# An antibody Fv against a SWIB/MDM2 domain

The target is a SWIB/MDM2 domain-containing protein from Sphingomonadales, or possibly one domain of it: MAKQVKVDKTNPDAVHQQIEVSPELAAVVGEGPMARGEVVSKIWDYIRKHKLQAEDDGREIEPDETLAKVVGDKRLSMFQMTAKVNAHIRSPGQEGGGKR

The starting binder is an antibody Fv: VH: QVQLVQSGAEVKKPGSSVKVSCKASGYIDDALQIHWVRQAPGQGLEWMGVIRVSRRITDYNQRFKGRVTITADESTSTAYMELSSLRSEDTAVYYCARYDLYTLSLAYWGQGTLVTVSS VL: DIVMTQTPLSLSVTPGQPASISCRSSRSVLDDNGVNLLHWYLQKPGQSPQLLIYKASNRFIGVPDRFSGSGSGTDFTLKISRVEAEDVGVYYCSQSLDLPYTFGQGTKLEIK

In silico complex, binder last:
């Protein structure tokens, strides 16, 4: 009888970990440390505050100069941003904490 | 820990609609994204669409455009996938899956919901 | 859409022997940061898919170290160093670089 490969629920979930952010990302979300979910939430708050959603499609983002330093200057969907933002995140224990 | 619990199996007639629910529990934050993936009997996995729950922003596989509607209730951390104008080839197990911000993948899956479409 | 192609589609392995599964994408799944957004899932009989390997080579929590992933860009390999009875199921590669997310056709692993 085959057993399911189980995720060990007692181990820390890396997604909850407090992380440092690059200077470019900090201009959008503020200084770390914070969790990855907080970064996503604060980027979205920035997008709404600065009205960066495209008029013809609210899923699409037109970055301003500040956000472009993180996600590039091309229009992109909100679902494309997470991987680009990840380049600006440093896990605890990495050399220089908060550096890229 | 993260869990996704889906609604029970359904038997439907051609031309009708089905709505499958997916409740997320464990760690919940503003970044919750729920994806929907289906699997016809003996077949592979087919991505259907996604919702960012807190903003109700969606995107769909164009193969299903016009027939799939994904919605959410943020207060209960529940996503819903509705498929309309059902055909026999829509018989499948429908999975919800949660995007994980660390692995950048669909790391957590619901148990699946069998939808059988037959006359 | 990024097309994911797996080979072989079926694999029968004597317990304790190695297995190797190939995944090729129709275009690069490297993101702007040099990270391969390529993942491996196992679907055991009657179960949901479960994540095994993320970002090409990282084992997800709880995954035995007999599983390993390698490759970059368009060519990826999943290896099982010593197949066990519990490894039976269908293995899928998948990309999360672009929507729609896409999966390989699956590789069915059986014990012989």
């Amino acid at each position: 009888m085959a057993k399911q490969v189980k995720v060990d629920k007692t181990n820390p979930d890396a997604v909850h970990q407090q992380i440092e952010v690059s200077p470019e990302l900090a201009a959008v979300v503020g200084e770390g440390p914070m969790a990855r979910g907080e970064v996503v939430s604060k980027i979205w708050d920035y997008i709404r505050k600065h009205k960066l959603q495209a008029e013809d499609d609210g899923r699409e983002i037109e970055p301003d100069e500040t956000l472009a330093k993180v996600v590039g200057d091309k229009r992109l969907s909100m679902f494309q941003m997470t991987a680009k933002v990840n380049a600006h995140i440093r896990s605890p224990g990495q050399e220089g904490g908060g550096k890229r | 820990q993260v869990q996704l619990v889906q609604s029970g199996a359904e038997v439907k007639k051609p031309g009708s609609s089905v709505k499958v629910s997916c409740k997320a529990s464990g760690y919940i934050d503003d970044a919750l994204q729920i994806h929907w993936v289906r699997q016809a009997p003996g077949q592979g996995l087919e991505w259907m669409g996604v919702i960012r729950v807190s903003r109700r922003i969606t995107d769909y596989n164009q193969r299903f455009k016009g027939r799939v509607t994904i919605t959410a209730d943020e207060s209960t951390s529940t996503a819903y996938m509705e498929l309309s104008s059902l055909r026999s080839e829509d018989t499948a197990v429908y999975y919800c899956a949660r995007y994980d911000l660390y692995t950048l993948s669909l790391a957590y899956w619901g148990q699946g919901t069998l939808v059988t479409v037959s006359s | 859409d990024i097309v994911m192609t797996q080979t072989p589609l079926s694999l029968s392995v004597t317990p304790g022997q190695p297995a190797s599964i190939s995944c090729r994408s129709s275009r690069s799944v490297l993101d702007d940061n040099g990270v391969n957004l390529l993942h491996w899932y196992l679907q055991k009989p009657g179960q949901s898919p479960q994540l095994l390997i993320y970002k090409a080579s990282n084992r997800f929590i709880g995954v035995p170290d007999r599983f390993s992933g390698s490759g970059s860009g368009t060519d990826f390999t999943l290896k099982i160093s010593r197949v066990e009875a519990e490894d039976v199921g269908v293995y899928y590669c998948s990309q999360s670089l672009d929507l729609p997310y896409t999966f390989g056709q699956g590789t069915k692993l059986e014990i012989k």

Numbering is sequential along each chain. Binder residues are marked heavy-chain or light-chain, and all others belong to the target.

The site is mostly helical. Target W44, M78 and F79 form a hydrophobic patch under CDR-H2, flanked by salt bridges from heavy-chain R55 to target D45 and from heavy-chain D59 to target R59. CDR-H3 stretches from V15, R36 and V40 to T82, A83 and N86, while the light chain meets F79, A83, K84 and A87. All of these complexes are models, and every binding outcome is predicted from them rather than measured.

## CDR-H3 and the surrounding loops

The first mutant combines heavy-chain T58->N and L101->Y. The threonine makes a backbone hydrogen bond with target R59, and the leucine lies against V15, R36 and V40. The pair is predicted to be strongly deleterious, so the starting Fv remains the working design. No reliable pose emerges. Tyrosine may be too bulky for the leucine's place, but there are no contacts to check that against.

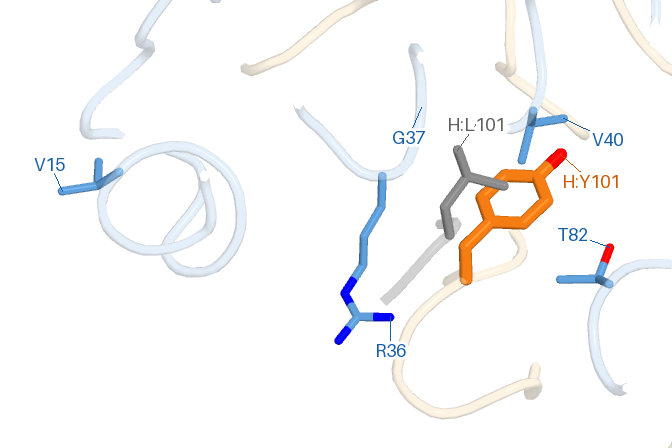
Heavy-chain L101->Y, with the old side chain gray, the new one orange, and target V15, R36, V40 and T82 blue. Throughout, dashed lines are the polar contacts of just the one model drawn; some don't hold up in repeat predictions, and the text doesn't count them.

Next come heavy-chain A31->L and Y108->V. The alanine rests on target V40, while the tyrosine only grazes D13. This mutant ranks far worse and cannot be placed on the target with confidence. Crowding near V40 is a reasonable guess, since a branched side chain needs much more room than a methyl group.

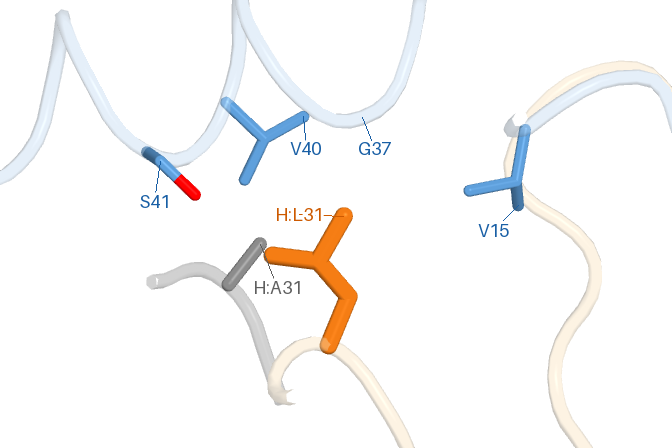
Heavy-chain A31->L beside target V15, G37, V40 and S41.

Heavy-chain Y99->W enlarges a ring that sits on target T82, and light-chain I61->V trims a residue at the fringe of D8 and N11. The modelled interface deteriorates. Tryptophan reaches both T82 and A83, and valine brushes T10, but the pose shifts. CDR-H3 gains backbone hydrogen bonds to N86, while heavy-chain R52 loses target M78 and heavy-chain L101 loses target V40. The lost packing may outweigh the gains.

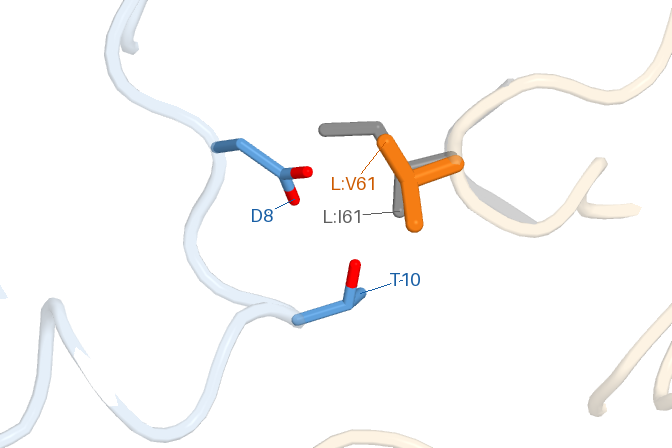
Light-chain I61->V near target D8 and T10, with the old binder laid onto the new pose.

Heavy-chain Y27->L replaces a ring lying on target H16, and heavy-chain T58->H revisits the backbone partner of R59. This mutant is predicted to bind more weakly. Leucine contacts D13 and H16, but histidine only skims R59 and F79, and light-chain N33 loses its hydrogen bond to the backbone of target A83. The missing hydrogen bonds may contribute, although the contacts give no clear cause.

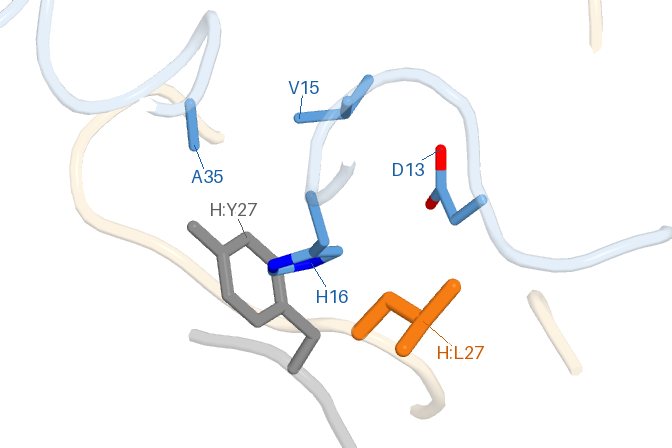
Heavy-chain Y27->L among target D13, V15, H16 and A35.

## The light-chain edge and the V40 surface

Heavy-chain Y108->N and light-chain D31->F alter residues in marginal contact with target D13 and A83, respectively. The mutant ranks worse. Phenylalanine settles against A83 and K84, while asparagine finds no lasting partner. In the shifted pose, heavy-chain D100 gains a salt bridge to target R36, but heavy-chain R55 loses its bridge to D45 and heavy-chain L101 leaves R36. Fitting a large ring at this edge may come at a cost elsewhere.

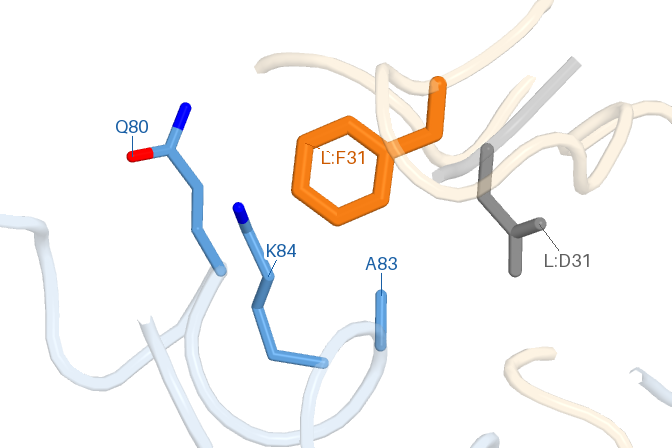
Light-chain D31->F next to target Q80, A83 and K84.

Heavy-chain L101->A cuts back the leucine spanning target V15, R36 and V40, while light-chain I61->F enlarges the residue near D8 and N11. The predicted effect is severely deleterious, and the complex has no dependable pose. Alanine probably leaves a gap. Taken with the tyrosine result, this suggests a place sized for leucine, though neither substitution is made alone.

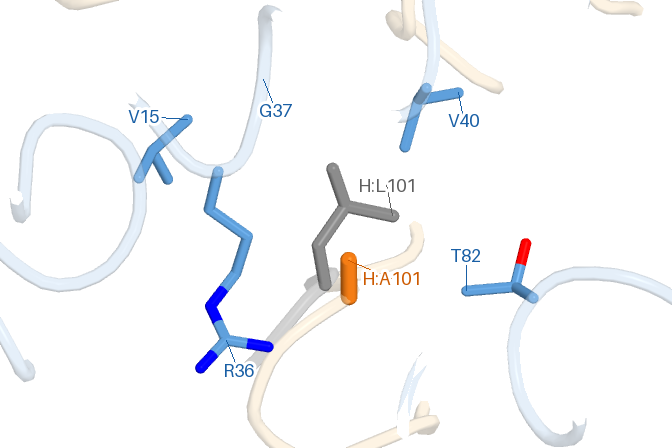
Heavy-chain L101->A facing target V15, R36, V40 and T82.

Two tryptophans enter with heavy-chain D100->W and light-chain N33->W. The aspartate scarcely reaches target V15, whereas the asparagine hydrogen-bonds to the A83 backbone and leans on A87. The modelled interface deteriorates sharply. Both rings find partners, the heavy-chain one P12 and V15, and the light-chain one V70, V71, K84 and A87. Presumably the extra surface does not repay the lost hydrogen bond and the difficulty of accommodating so much bulk.

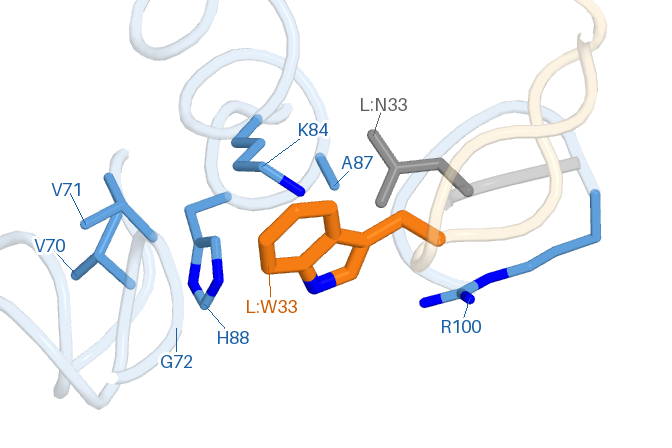
Light-chain N33->W with target V70, V71, K84 and A87.

## The patch around W44 and F79

Heavy-chain V50->F changes a residue touching target F79, and heavy-chain L101->Y again replaces the leucine on V15, R36 and V40. Binding is predicted to be far weaker, with no trustworthy pose to inspect. The tyrosine is shared with the first mutant and so falls under suspicion, but the phenylalanine could also crowd F79.

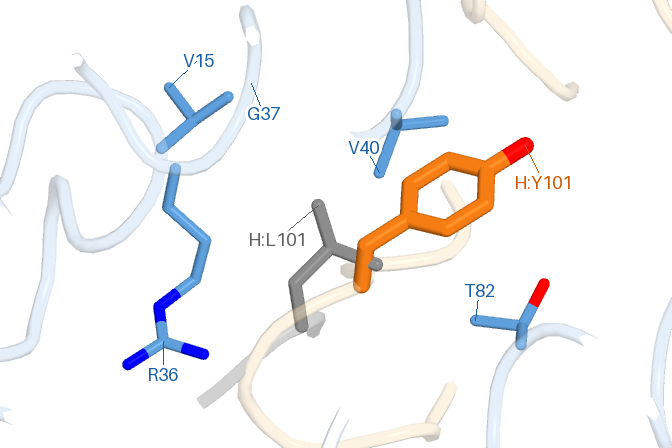
Heavy-chain L101->Y amid target V15, R36, G37, V40 and T82.

Heavy-chain R52->N shortens a side chain lying along target W44 and M78, and light-chain D32->Y replaces the salt-bridge partner of K84. The combination ranks worse. Asparagine keeps M78 but loses W44, tyrosine meets K84 without pairing its charge, and light-chain N33 gives up its hydrogen bond to target A83. Less cover for W44 and fewer polar links are both plausible causes.

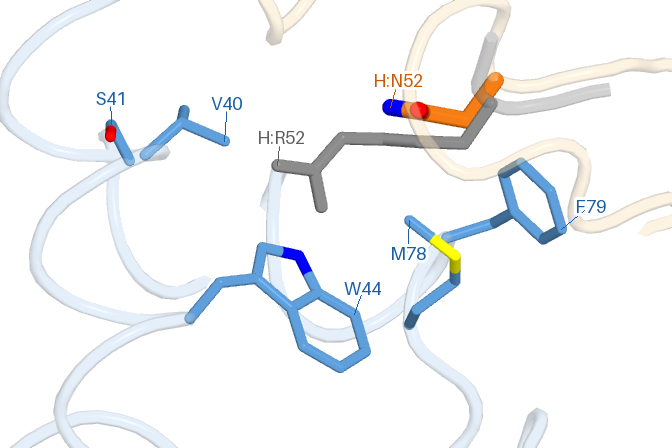
Heavy-chain R52->N by target V40, W44, M78 and F79.

Heavy-chain Y102->F removes the hydroxyl from a ring touching target A14, V15 and R36, while light-chain L99->V shortens a leucine on F79. Together they are predicted to be highly deleterious. The pose moves, leaving phenylalanine against R36 and I89 and valine with no stable target contact. Both substitutions are chemically conservative, but valine may simply be too short to reach F79.

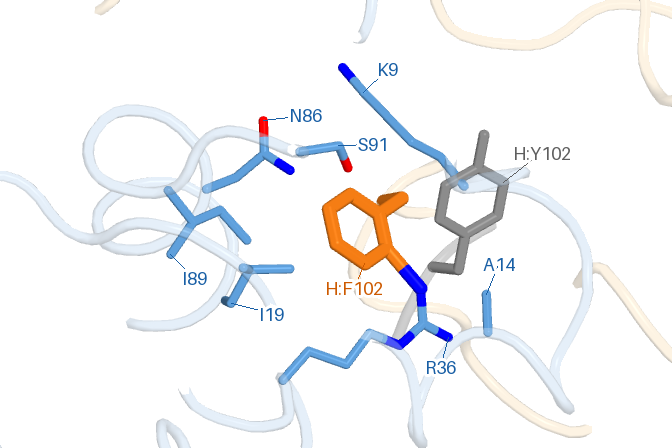
Heavy-chain Y102->F with target A14, R36, N86 and I89.

Heavy-chain R52->Y puts a ring in place of the arginine on target W44 and M78, and light-chain D31->L replaces the aspartate that grazes A83. This mutant is predicted to bind more tightly and becomes the working design. Tyrosine keeps W44 and M78 and adds F79, while leucine makes firm contact with A83. Some contacts lapse, including the backbone hydrogen bond between heavy-chain T58 and target R59. An aromatic ring probably suits the hydrophobic patch better than arginine or asparagine, and leucine may fit where phenylalanine was bulky, but their contributions cannot be separated.

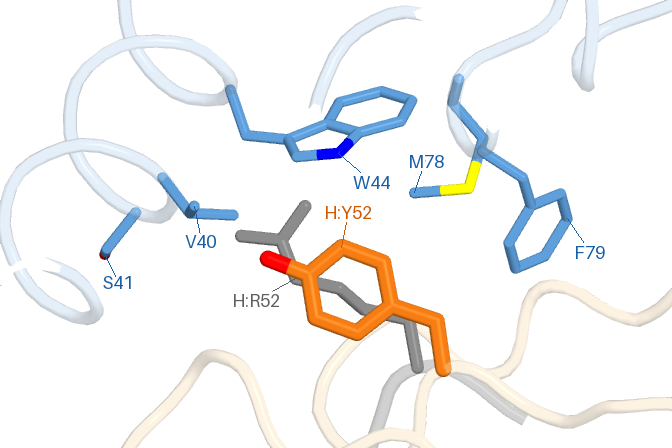
Heavy-chain R52->Y by target V40, W44, M78 and F79.

## CDR-H1 and the tip of CDR-H3

On that background come heavy-chain Y27->D and T58->A. The tyrosine now contacts target V15 and H16, and the threonine only brushes R59 and F79. The modelled interface improves, and both mutations are carried forward. Aspartate retains V15, and alanine stays as peripheral as threonine was. As the pose shifts, heavy-chain A31 gains target G37 and heavy-chain Y99 regains target T82. The benefit may come from this reseating, since the mutated residues' own contacts do not explain it.

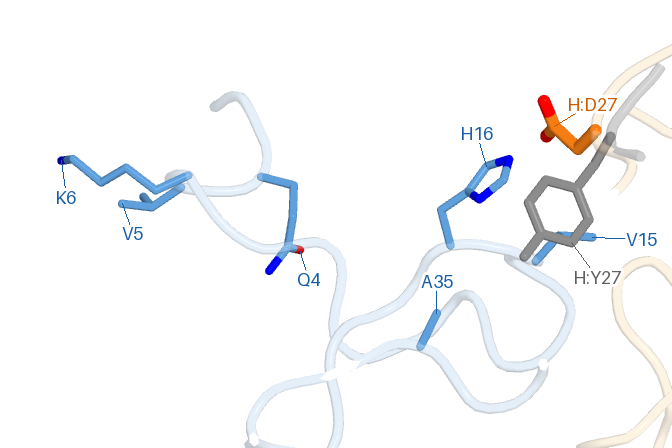
Heavy-chain Y27->D near target K6, V15, H16 and A35.

Heavy-chain Y102->E places an acid where the ring now rests on target R36, and light-chain L99->G removes the side chain on F79. The result ranks far below the working design. Glutamate has no persistent partner, glycine hardly reaches F79, and in the altered pose heavy-chain Q33 and I57 both lose target F79 as well. As with valine, shortening light-chain L99 may undo the packing around that ring.

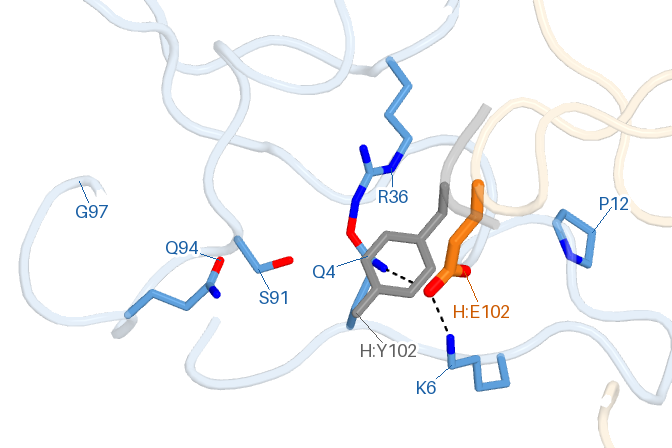
Heavy-chain Y102->E with target K6, P12, R36 and S91.

Heavy-chain Y102->E appears again, now with heavy-chain Q33->L. The tyrosine contacts target R36, and the glutamine contacts F79. This pair is predicted to be beneficial and joins the working design. Glutamate lies against R36, a compatible charge, though no salt bridge is seen, and leucine only skims F79 and T82. The pose shifts so that heavy-chain Y52 gains target V40 and heavy-chain D29 gains target G37. Since the glutamate occurs in both this mutant and the previous one, their difference lies in its companions. That supports keeping light-chain L99, without showing that glutamate helps by itself.

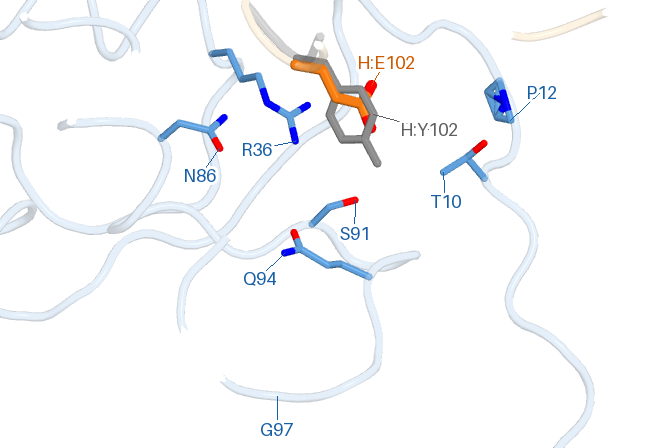
Heavy-chain Y102->E with target T10, P12, R36 and N86.

Heavy-chain D27->Y restores the original ring in place of an aspartate that touches target V15 and sits near the like-charged D13. With it comes heavy-chain L101->Y, at a leucine now contacting R36, V40 and T82 and making a backbone hydrogen bond to N86. Predicted binding is weaker. The restored ring meets T10, while the CDR-H3 tyrosine keeps the leucine's packing partners but loses the N86 bond. Heavy-chain D29 also leaves target V15 and G37, suggesting that the rings fit only by displacing the loops.

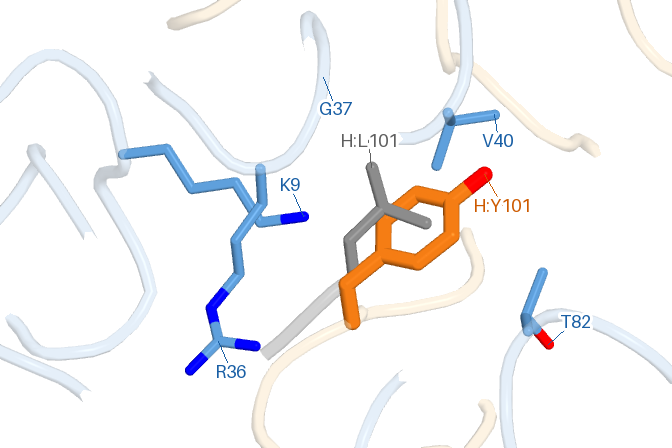
Heavy-chain L101->Y against target R36, G37, V40 and T82.

Heavy-chain D27->L changes the same aspartate beside target D13 and V15, and heavy-chain L104->K replaces a leucine lying on A83 and N86. The modelled interface deteriorates greatly, and no convincing pose is found. Burying a lysine's charge against this uncharged spot could be costly, though the other mutation may share the blame.

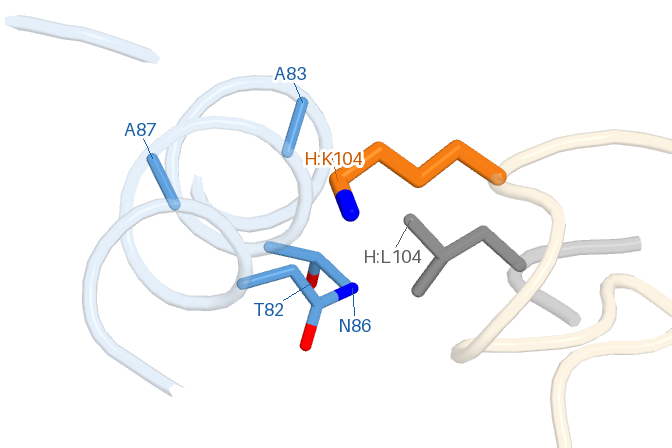
Heavy-chain L104->K beside target T82, A83, N86 and A87.

## The whole interface

The best design carries heavy-chain Y27->D, Q33->L, R52->Y, T58->A and Y102->E, together with light-chain D31->L. It ranks far better than the start, and its interface is modelled with confidence.

Its sequence is: VH: QVQLVQSGAEVKKPGSSVKVSCKASGDIDDALLIHWVRQAPGQGLEWMGVIYVSRRIADYNQRFKGRVTITADESTSTAYMELSSLRSEDTAVYYCARYDLETLSLAYWGQGTLVTVSS VL: DIVMTQTPLSLSVTPGQPASISCRSSRSVLLDNGVNLLHWYLQKPGQSPQLLIYKASNRFIGVPDRFSGSGSGTDFTLKISRVEAEDVGVYYCSQSLDLPYTFGQGTKLEIK

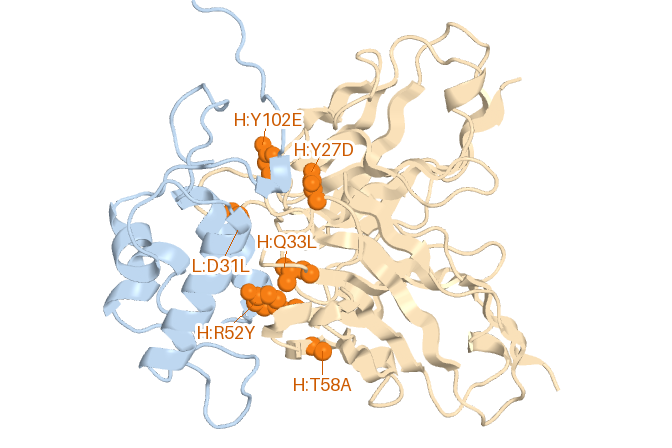
The whole final complex, with the target pale blue, the binder pale orange, and side chains that differ from the start as orange spheres.

The predictions favor a binder that surrounds target W44, M78 and F79 with well-fitted hydrophobic groups: an aromatic ring at heavy-chain 52, supported by heavy-chain V50 and I57 and a full-length leucine at light-chain 99. They also favor leucine at heavy-chain 101, against R36, V40 and T82, and at heavy-chain 104 and light-chain 31, around A83. Heavy-chain 31 seems best kept small beside G37 and V40.

Around that core, the favored model keeps salt bridges from heavy-chain R55 and D59 to target D45 and R59, and hydrogen bonds from heavy-chain Y99 and light-chain D98 to target T82 and Q80. It accepts acids at heavy-chain 27 and 102, even though the former lies near target D13.

The predictions argue against shortening light-chain L99, resizing heavy-chain L101, charging heavy-chain 104, or adding tryptophans to CDR-H3 and CDR-L1. Because the mutations all come in pairs, these preferences are inferences, but together they point to side chains that fit the site rather than ones that merely touch more of it.